The target is a transcriptional regulator of the y4mF family from Nocardia, possibly a single domain of it.

Target sequence: MPVSRTVISGFDPAALAAAMDRAGFDVSALVRRSRVGKSTIQHWLGGTRRPQIHQLAKVAEALEVKLSDLIVVAPEARMLSYYRNIRGCTQVDIATAAGLPTSTVSTIERGELLSLTDAVVTKLAAALEISEAEFRDAYRRTQDRPPGTPA

Starting binder sequence: SDSAHKSPAQKRMDLRNFLKALEESEEPKRKILHKYELIRLKNLLKDFVSKERAKAILKEVKAAKTYEEKKALIEKHLDEILKENQ

Computed backbone of the complex, before any changes:
Amino acid sequence: MPVSRTVISGFDPAALAAAMDRAGFDVSALVRRSRVGKSTIQHWLGGTRRPQIHQLAKVAEALEVKLSDLIVVAPEARMLSYYRNIRGCTQVDIATAAGLPTSTVSTIERGELLSLTDAVVTKLAAALEISEAEFRDAYRRTQDRPPGTPA
Amino acid sequence: SDSAHKSPAQKRMDLRNFLKALEESEEPKRKILHKYELIRLKNLLKDFVSKERAKAILKEVKAAKTYEEKKALIEKHLDEILKENQ
């Protein structure tokens, strides 16, 4: 059964183009090295489609760059999903690593809990490989995001 | 418009990043402006200028003969737009 798509926010088409330029890759070469389709890469470069994290990870690997080179978010705008995305993980991956239900991770990433237990913070911050302080700051930014802003 | 779910600052950053990538290309003797770059430019312009102005800019860029001329036109227009939207 297909799983839900895990499209990401913060992907920067210009960052992808710059990484390709520095590596000396045209689209054809990137297709061959990453095994991500030509139409997909062209839509990403045009900004007409947001990538799924697993496909972007293949492209980052092919270009020998980090996902944080392609996912460009100002530090003061980084929400919890940013820290998961730069590690190339889905919500399922993080939930498994934290020993939490995926629905709990999803609810937290939308900022929908009034408070987080210390145990949940400890588990999720460890799975995301950030400090508990960084986790709490990112959660606050998620909760405080303007209406209509994707988490 | 506001349903685009991006702040004005993020929209300006996206446009500036497009301009920076074009200006700082490490490919010497680049000969073409790619179709995906024109598509990206079109979509970025929608956040800043009227449909009519965006169409005129794209027509001018497409009509230019060389990559260097296309690049210079894009740089000129994006610098103007960024100044207008500070």
């Amino acid at each position: 059964m297909p799983v839900s798509r895990t499209v990401i926010s913060g992907f920067d088409p210009a960052a992808l183009a710059a990484a390709m330029d520095r590596a000396g890759f045209d689209v054809s070469a990137l297709v061959r090295r990453s095994r991500v389709g030509k139409s997909t890469i062209q839509h990403w470069l045009g900004g007409t489609r947001r990538p799924q994290i697993h496909q972007l990870a293949k492209v980052a690997e092919a270009l020998e760059v980090k996902l944080s080179d392609l996912i460009v978010v100002a530090p003061e705008a980084r929400m919890l999903s940013y820290y998961r995305n730069i590690r190339g993980c889905t919500q399922v991956d993080i939930a498994t690593a934290a020993g939490l239900p995926t629905s709990t991770v999803s609810t937290i990433e939308r900022g929908e809990l009034l408070s987080l237990t210390d145990a949940v913070v400890t588990k999720l911050a460890a799975a995301l490989e950030i400090s508990e302080a960084e986790f709490r700051d990112a959660y606050r930014r998620t909760q405080d995001r303007p209406p209509g802003t994707p988490a | 418009s506001d349903s685009a779910h991006k702040s004005p600052a993020q929209k300006r950053m996206d446009l500036r990043n497009f301009l920076k990538a074009l200006e700082e290309s490490e490919e010497p003797k680049r000969k073409i402006l790619h179709k995906y770059e024109l598509i990206r430019l079109k979509n970025l312009l929608k956040d800043f200028v009227s449909k009519e102005r965006a169409k005129a800019i794209l027509k001018e860029v497409k009509a230019a003969k060389t990559y260097e001329e296309k690049k210079a036109l894009i740089e000129k227009h994006l610098d103007e737009i960024l100044k207008e939207n500070q």

All the structures and binding effects described here come from computational prediction, and none has been measured.

Binding after Asp14Gln + Arg40Tyr is predicted to be much stronger. The starting binder has no reliable placement on the target, whereas this mutant settles into one. Gln14, in the binder's first helix, grazes the target's Phe11, and Tyr40, in the second helix, rests against the target's Pro13 and Gly46. Proline and glycine offer a surface that plausibly suits a flat ring better than a flexible, charged arginine, but the replacements arrive together, so neither can claim the gain alone. This mutant becomes the template, the best design so far, on which further replacements are made.

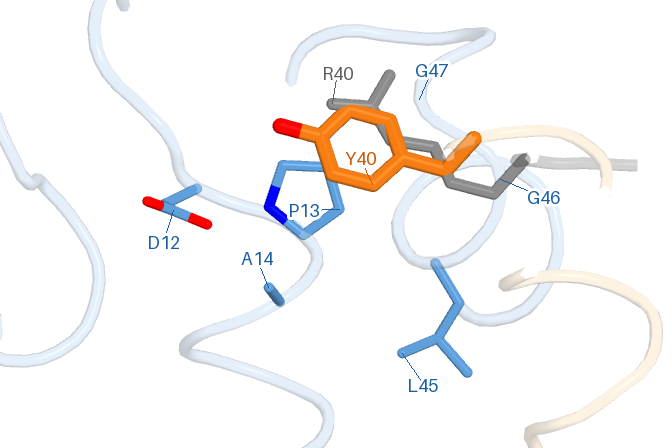
Arg40Tyr near the target's Pro13, Gly46 and Gly47, with the old side chain in gray, the new one in orange and target residues in blue. Dashes in these pictures mark polar contacts in a single prediction; the description keeps to bonds found in a majority of the models.

Arg30Glu, applied to this template, yields a far looser binder in the prediction. Arg30, in the loop between the first two helices, lies against the target's Asp21 and forms a salt bridge with it. Glutamate reverses the charge, probably turning attraction into repulsion, and the mutant has no dependable pose. Arg30 stays.

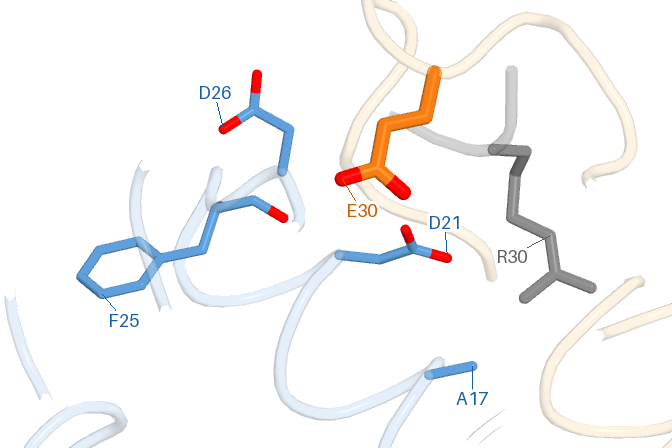
Arg30Glu laid onto the template's pose, near the target's Ala17, Asp21, Phe25 and Asp26.

What Gln10Ser produces is much weaker predicted binding. Gln10, in the first helix, only brushes the target's Val72, Val73 and Ala77, and the shorter serine makes no lasting contact. The binder shifts: its Asn43 gains a hydrogen bond to the backbone of the target's Gly46, but its His5 leaves the target's Gly148 and its Met13 leaves Val73 and Ala74. Glutamine's reach may help hold this end of the helix in place, and the template keeps it.

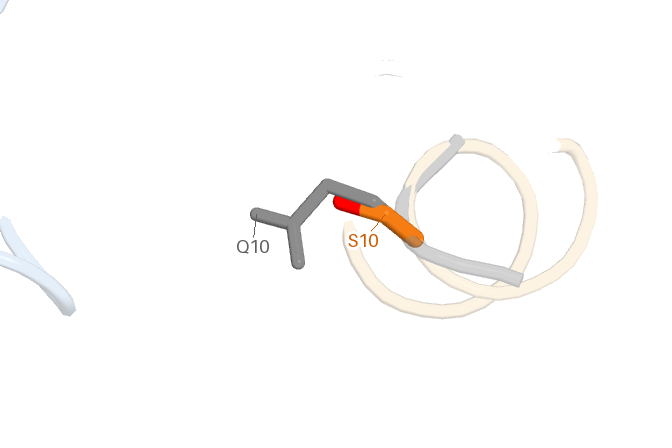
Gln10Ser, with the old binder laid onto the new pose and no target residue near enough to draw.

Arg30Lys makes essentially no difference to the computed complex formation. Lysine preserves the salt bridge to the target's Asp21, though without arginine's packing, and the binder's Tyr36 picks up contact with the target's Val27. Together with the glutamate result, this suggests that positive charge matters more here than the exact side chain. The template is unchanged.

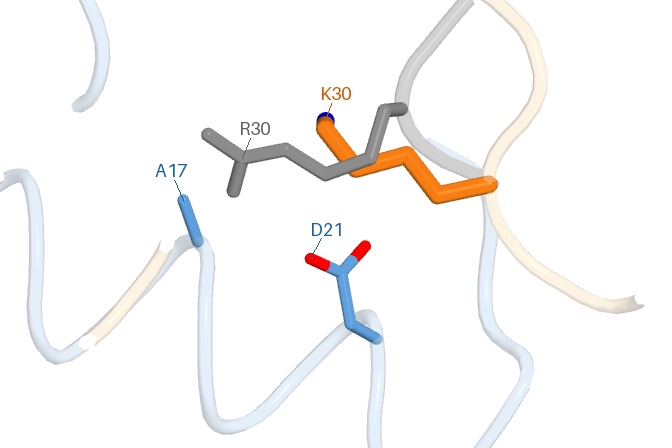
Arg30Lys beside the target's Ala17 and Asp21.

Predicted binding, given Leu33Glu, stays level. Neither leucine nor glutamate at this loop position holds a steady contact with the target, which probably explains why so large a change in chemistry is tolerated. The binder's neighboring Ile32 gains contact with the target's Met20 to no evident benefit, and Leu33 is retained.

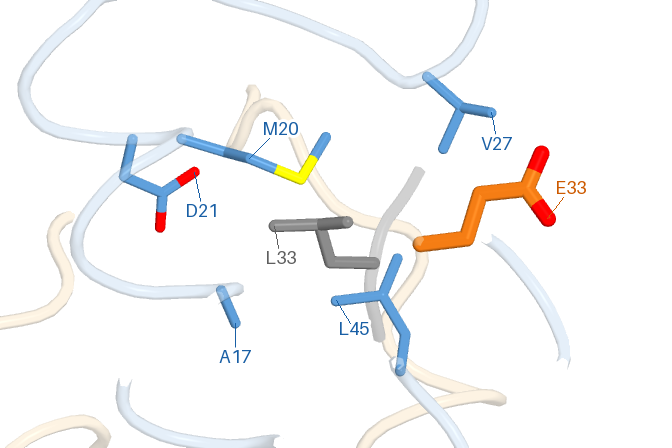
Leu33Glu, with the target's Ala17, Met20, Asp21, Val27 and Leu45.

Binding after Ala21Glu + Glu24Ala is expected to be far weaker. In the template's first helix, Ala21 sits against the target's Ala14 and Glu24 forms a salt bridge with the target's Arg22. The mutant cannot be placed with confidence. It puts a charge next to a nonpolar surface and removes an ion pair at the same time, so either or both could be responsible. Neither replacement is kept.

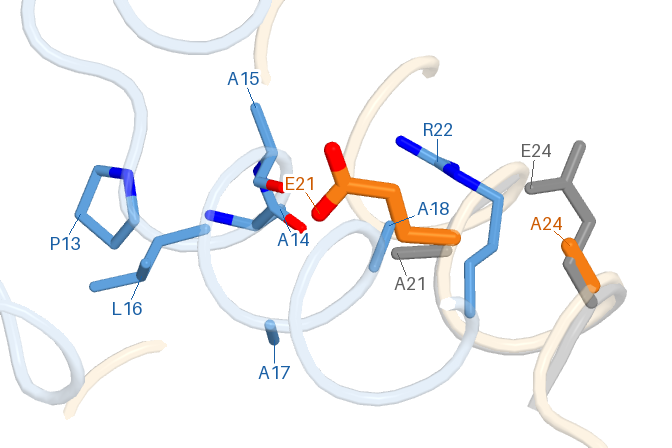
Ala21Glu + Glu24Ala laid onto the template's pose, near the target's Ala14, Ala17, Ala18 and Arg22.

Ala9Lys yields a much looser modelled binder. Ala9, in the first helix, has no persistent contact with the target, yet with lysine there the complex loses its defined arrangement. The contacts do not explain this, a reminder that a position can be sensitive without touching the target. Alanine remains.

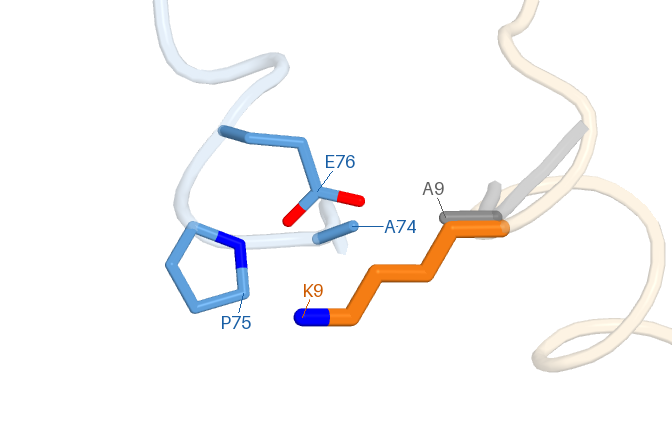
Ala9Lys laid onto the template's pose, near the target's Ala74, Pro75 and Glu76.

What Asn17Ser + Lys29Phe produces is a large fall in predicted binding. The binder's Asn17, in the first helix, lies against the target's Asp12 and hydrogen bonds to it, while loop residue Lys29 skims the target's Asp21, Arg22 and Gly24. No reliable pose survives. Serine may be too short to reach Asp12, and phenylalanine may be poorly suited to charged neighbors, but these effects cannot be separated. Both replacements are discarded.

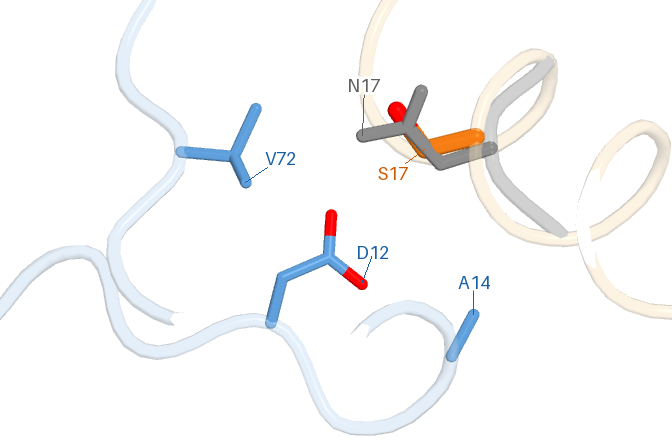
Asn17Ser, from the Asn17Ser + Lys29Phe mutant laid onto the template's pose, with the target's Asp12, Ala14 and Val72.

Tyr36Phe brings a large loss in computed complex formation. Tyr36, in the second helix, presses against the target's Gln42 and Leu45 and hydrogen bonds to Gln42. Phenylalanine lacks only the hydroxyl, yet the mutant's placement becomes uncertain. The hydroxyl therefore seems to help position the ring, and Tyr36 stays.

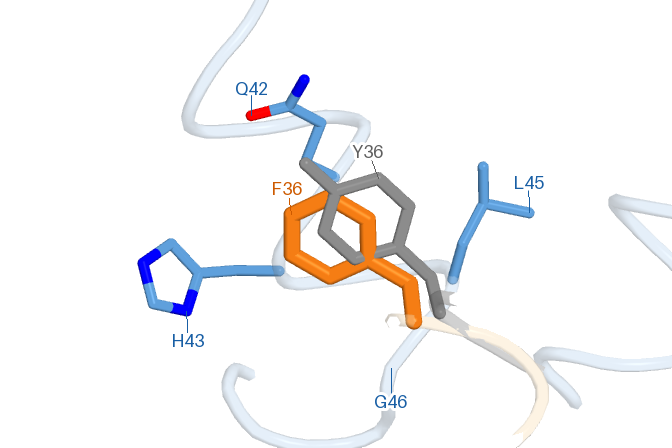
Tyr36Phe laid onto the template's pose, beside the target's Gln42, His43, Leu45 and Gly46.

Predicted binding, given Glu24Pro + Ile39Thr, drops. Pro24 gives up the salt bridge to the target's Arg22, and Thr39, in the second helix, loses isoleucine's light touch on the target's Gly46. Other contacts rearrange: the binder's Tyr40 gains the target's Ala14, for example, while its Met13 loses Val73 and its Tyr36 stops packing against Gln42. Proline also tends to disrupt helices, but the loss cannot be assigned to one replacement, and the pair is set aside.

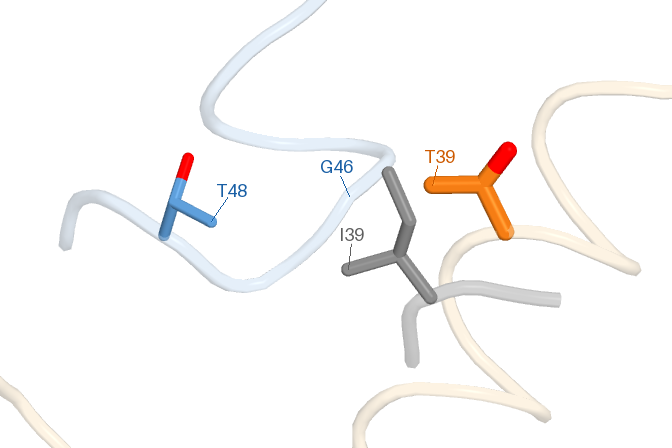
Ile39Thr, from the Glu24Pro + Ile39Thr mutant, beside the target's Gly46 and Thr48.

Binding after Glu24Asn is predicted to be much stronger. This is surprising, because the salt bridge with the target's Arg22 shrinks to a glancing contact. The binder shifts, however, so that the backbones of its Glu23 and Pro28 hydrogen bond to Arg22, and Pro28 also nestles against it. These new contacts apparently outweigh the loss of the bond from the binder's Asn17 to Asp12 and of Met13's contacts with Val73 and Ala74. A salt bridge need not be the best use of a charged target residue. This mutant becomes the template.

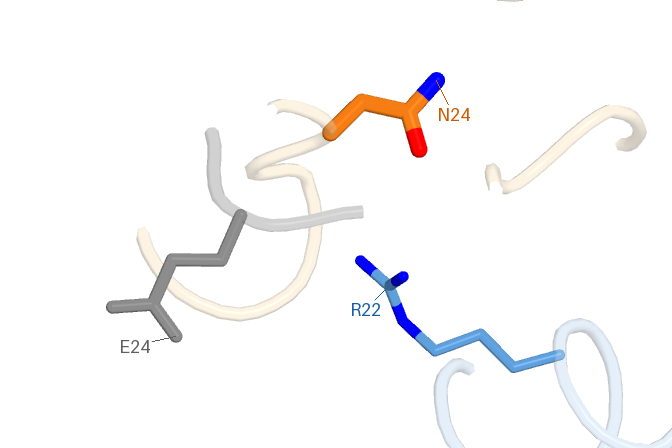
Glu24Asn near the target's Arg22, with the old binder laid onto the new pose.

Glu26Ala, applied to the new template, yields a looser predicted binder. Loop residue Glu26 hydrogen bonds to the target's Arg22 through its backbone, and Ala26 has no stable contact. The pose shifts, and the binder's Glu23 and Pro28 lose their bonds to Arg22 too, although its Gln10 and Met13 gain contacts along the target's Val72 to Ala74. Alanine has the same backbone, so the effect is probably indirect, through loop shape or the lost negative charge. Glu26 is retained.

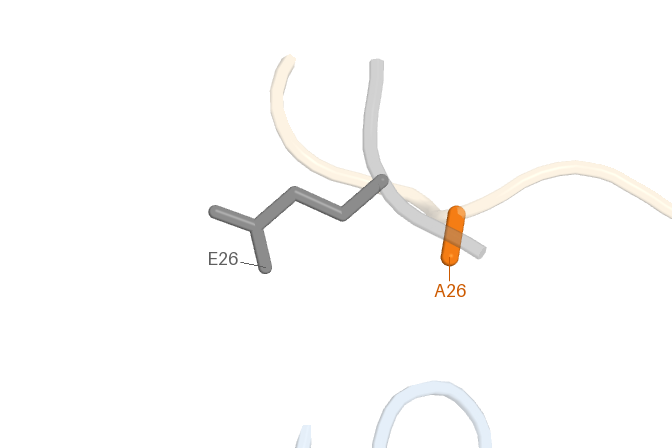
Glu26Ala, with the old binder laid onto the new pose and no target residue within drawing range.

What Ala21Ile produces is weaker modelled binding. Isoleucine extends alanine's contact with the target's Ala14 to Ala17 and Ala18, and in the shifted pose the binder's Gln10 and Met13 engage the target's Val72. However, its Glu23 and Pro28 lose their backbone bonds to Arg22, and its Arg30 comes away from Ala18. The added nonpolar contact seems not to repay that cost, and the replacement is dropped.

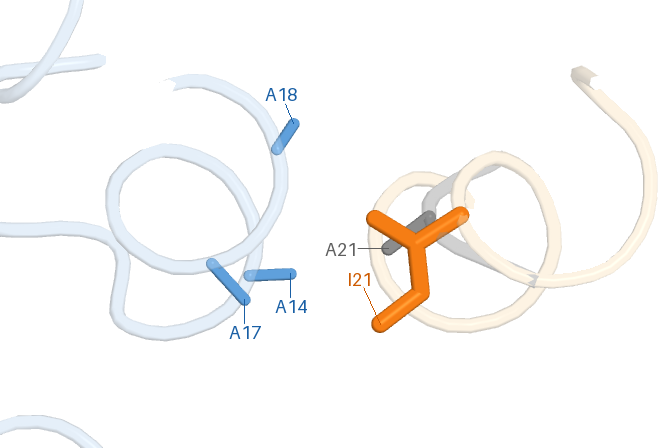
Ala21Ile against the target's Ala14, Ala17 and Ala18, with the old binder laid onto the new pose.

Asn24Asp causes a large loss in predicted complex formation. Aspartate is almost the same shape as asparagine and might be expected to attract the target's Arg22, but it makes no sustained contact, and the binder's Tyr36 loses the target's Ala17. These small changes hardly account for the outcome. Since both glutamate and aspartate fare much worse than asparagine, negative charge appears unwelcome at this position. Asn24 stays.

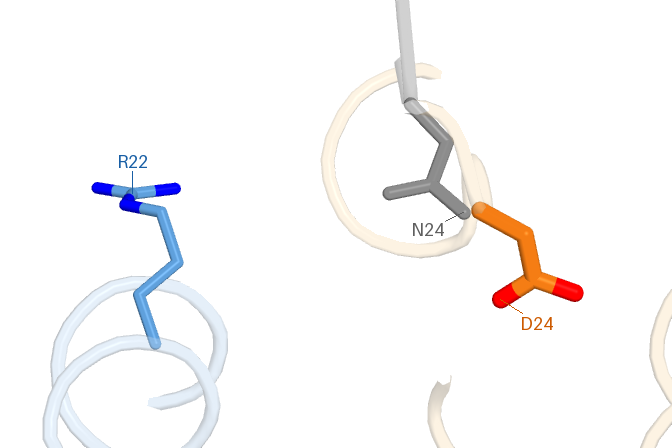
Asn24Asp near the target's Arg22.

Computed binding, given Glu37Arg, drops sharply. Glu37, in the second helix, lies against the target's Ala17, and arginine does not keep that contact. The binder moves, its Lys29 and Arg30 finding new partners in the target's Asp21, Gly24 and Phe25, while its Phe18 and Ala21 leave Ala14 and its Glu23 loses the bond to Arg22. The longer, oppositely charged side chain may prevent the helices from seating as before. The template keeps Glu37.

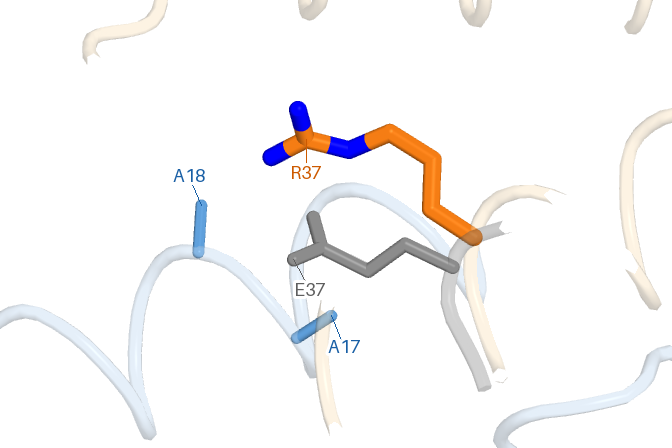
Glu37Arg beside the target's Ala17 and Ala18.

Binding after Ala21Tyr is predicted to be stronger. Tyrosine exchanges alanine's contact with the target's Ala14 for Ala17 and Ala18. In the shifted pose, the binder's Gln10 hydrogen bonds to the backbone of Val72 and its Met13 meets Val72 and Ala74, while its Glu23 and Pro28 release Arg22. Isoleucine makes much the same trade and does worse, so the contacts alone do not explain the gain. Perhaps a flat ring covers these target alanines better than a branched side chain does. This mutant becomes the template.

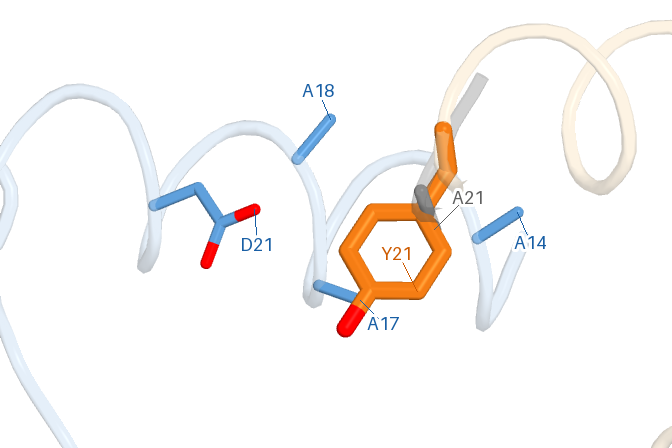
Ala21Tyr near the target's Ala14, Ala17, Ala18 and Asp21, with the old binder laid onto the new pose.

Tyr40Phe yields a looser binder in the prediction. Tyr40 covers the target's Pro13, Gly46 and Gly47, and phenylalanine keeps Pro13 and Gly46 but loses Gly47. Elsewhere, the binder's Asp2 gains a salt bridge with the target's Arg50 and its Asn17 settles against Asp12, but its Glu26 approaches the like-charged Asp21. The hydroxyl's extra reach, that repulsion or both may explain the result. Tyr40 is kept.

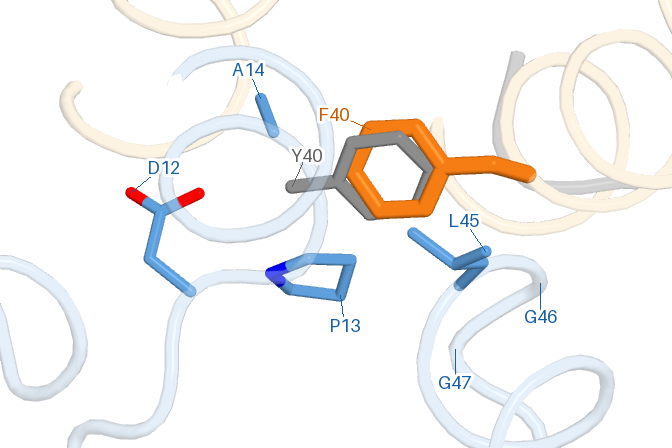
Tyr40Phe beside the target's Pro13, Gly46 and Gly47.

The best design overall carries Asp14Gln + Ala21Tyr + Glu24Asn + Arg40Tyr. It is predicted to bind far better than the starting binder, with a confidently modelled interface.

Final binder sequence: SDSAHKSPAQKRMQLRNFLKYLENSEEPKRKILHKYELIYLKNLLKDFVSKERAKAILKEVKAAKTYEEKKALIEKHLDEILKENQ

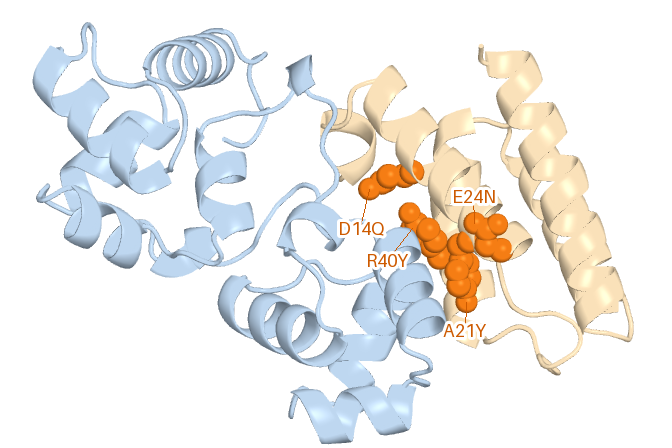
The whole final complex, with the target in pale blue, the binder in pale orange and the side chains that differ from the start as orange spheres.

For this target, the predictions favor aromatic rings over its small, nonpolar residues, flanked by neutral hydrogen-bonding side chains. In the binder's first helix, Phe18 covers the target's Ala14, Tyr21 covers Ala17 and Ala18, and Met13 meets Val72 and Ala74. Gln10 and Gln14 bond to the target's backbone at Val72 and Phe11, Asn17 bonds to Asp12, and the nearby His5 bonds to the backbone of Gly148. In the second helix, Tyr36 lies against the target's Val27, Gln42 and Leu45, Tyr40 spans Pro13, Gly46 and Gly47, and Ile39 and Asn43 also engage Gly46. Several of these residues were never varied alone, so their roles rest on the modelled structure.

The predictions also favor tyrosine over phenylalanine at binder positions 36 and 40, asparagine at 24 and a positive charge at 30, although the last two make no notable contact in the final pose. They argue against acidic residues at 24 or 30, serine at 10, lysine at 9, isoleucine at 21, alanine at 26 and arginine at 37.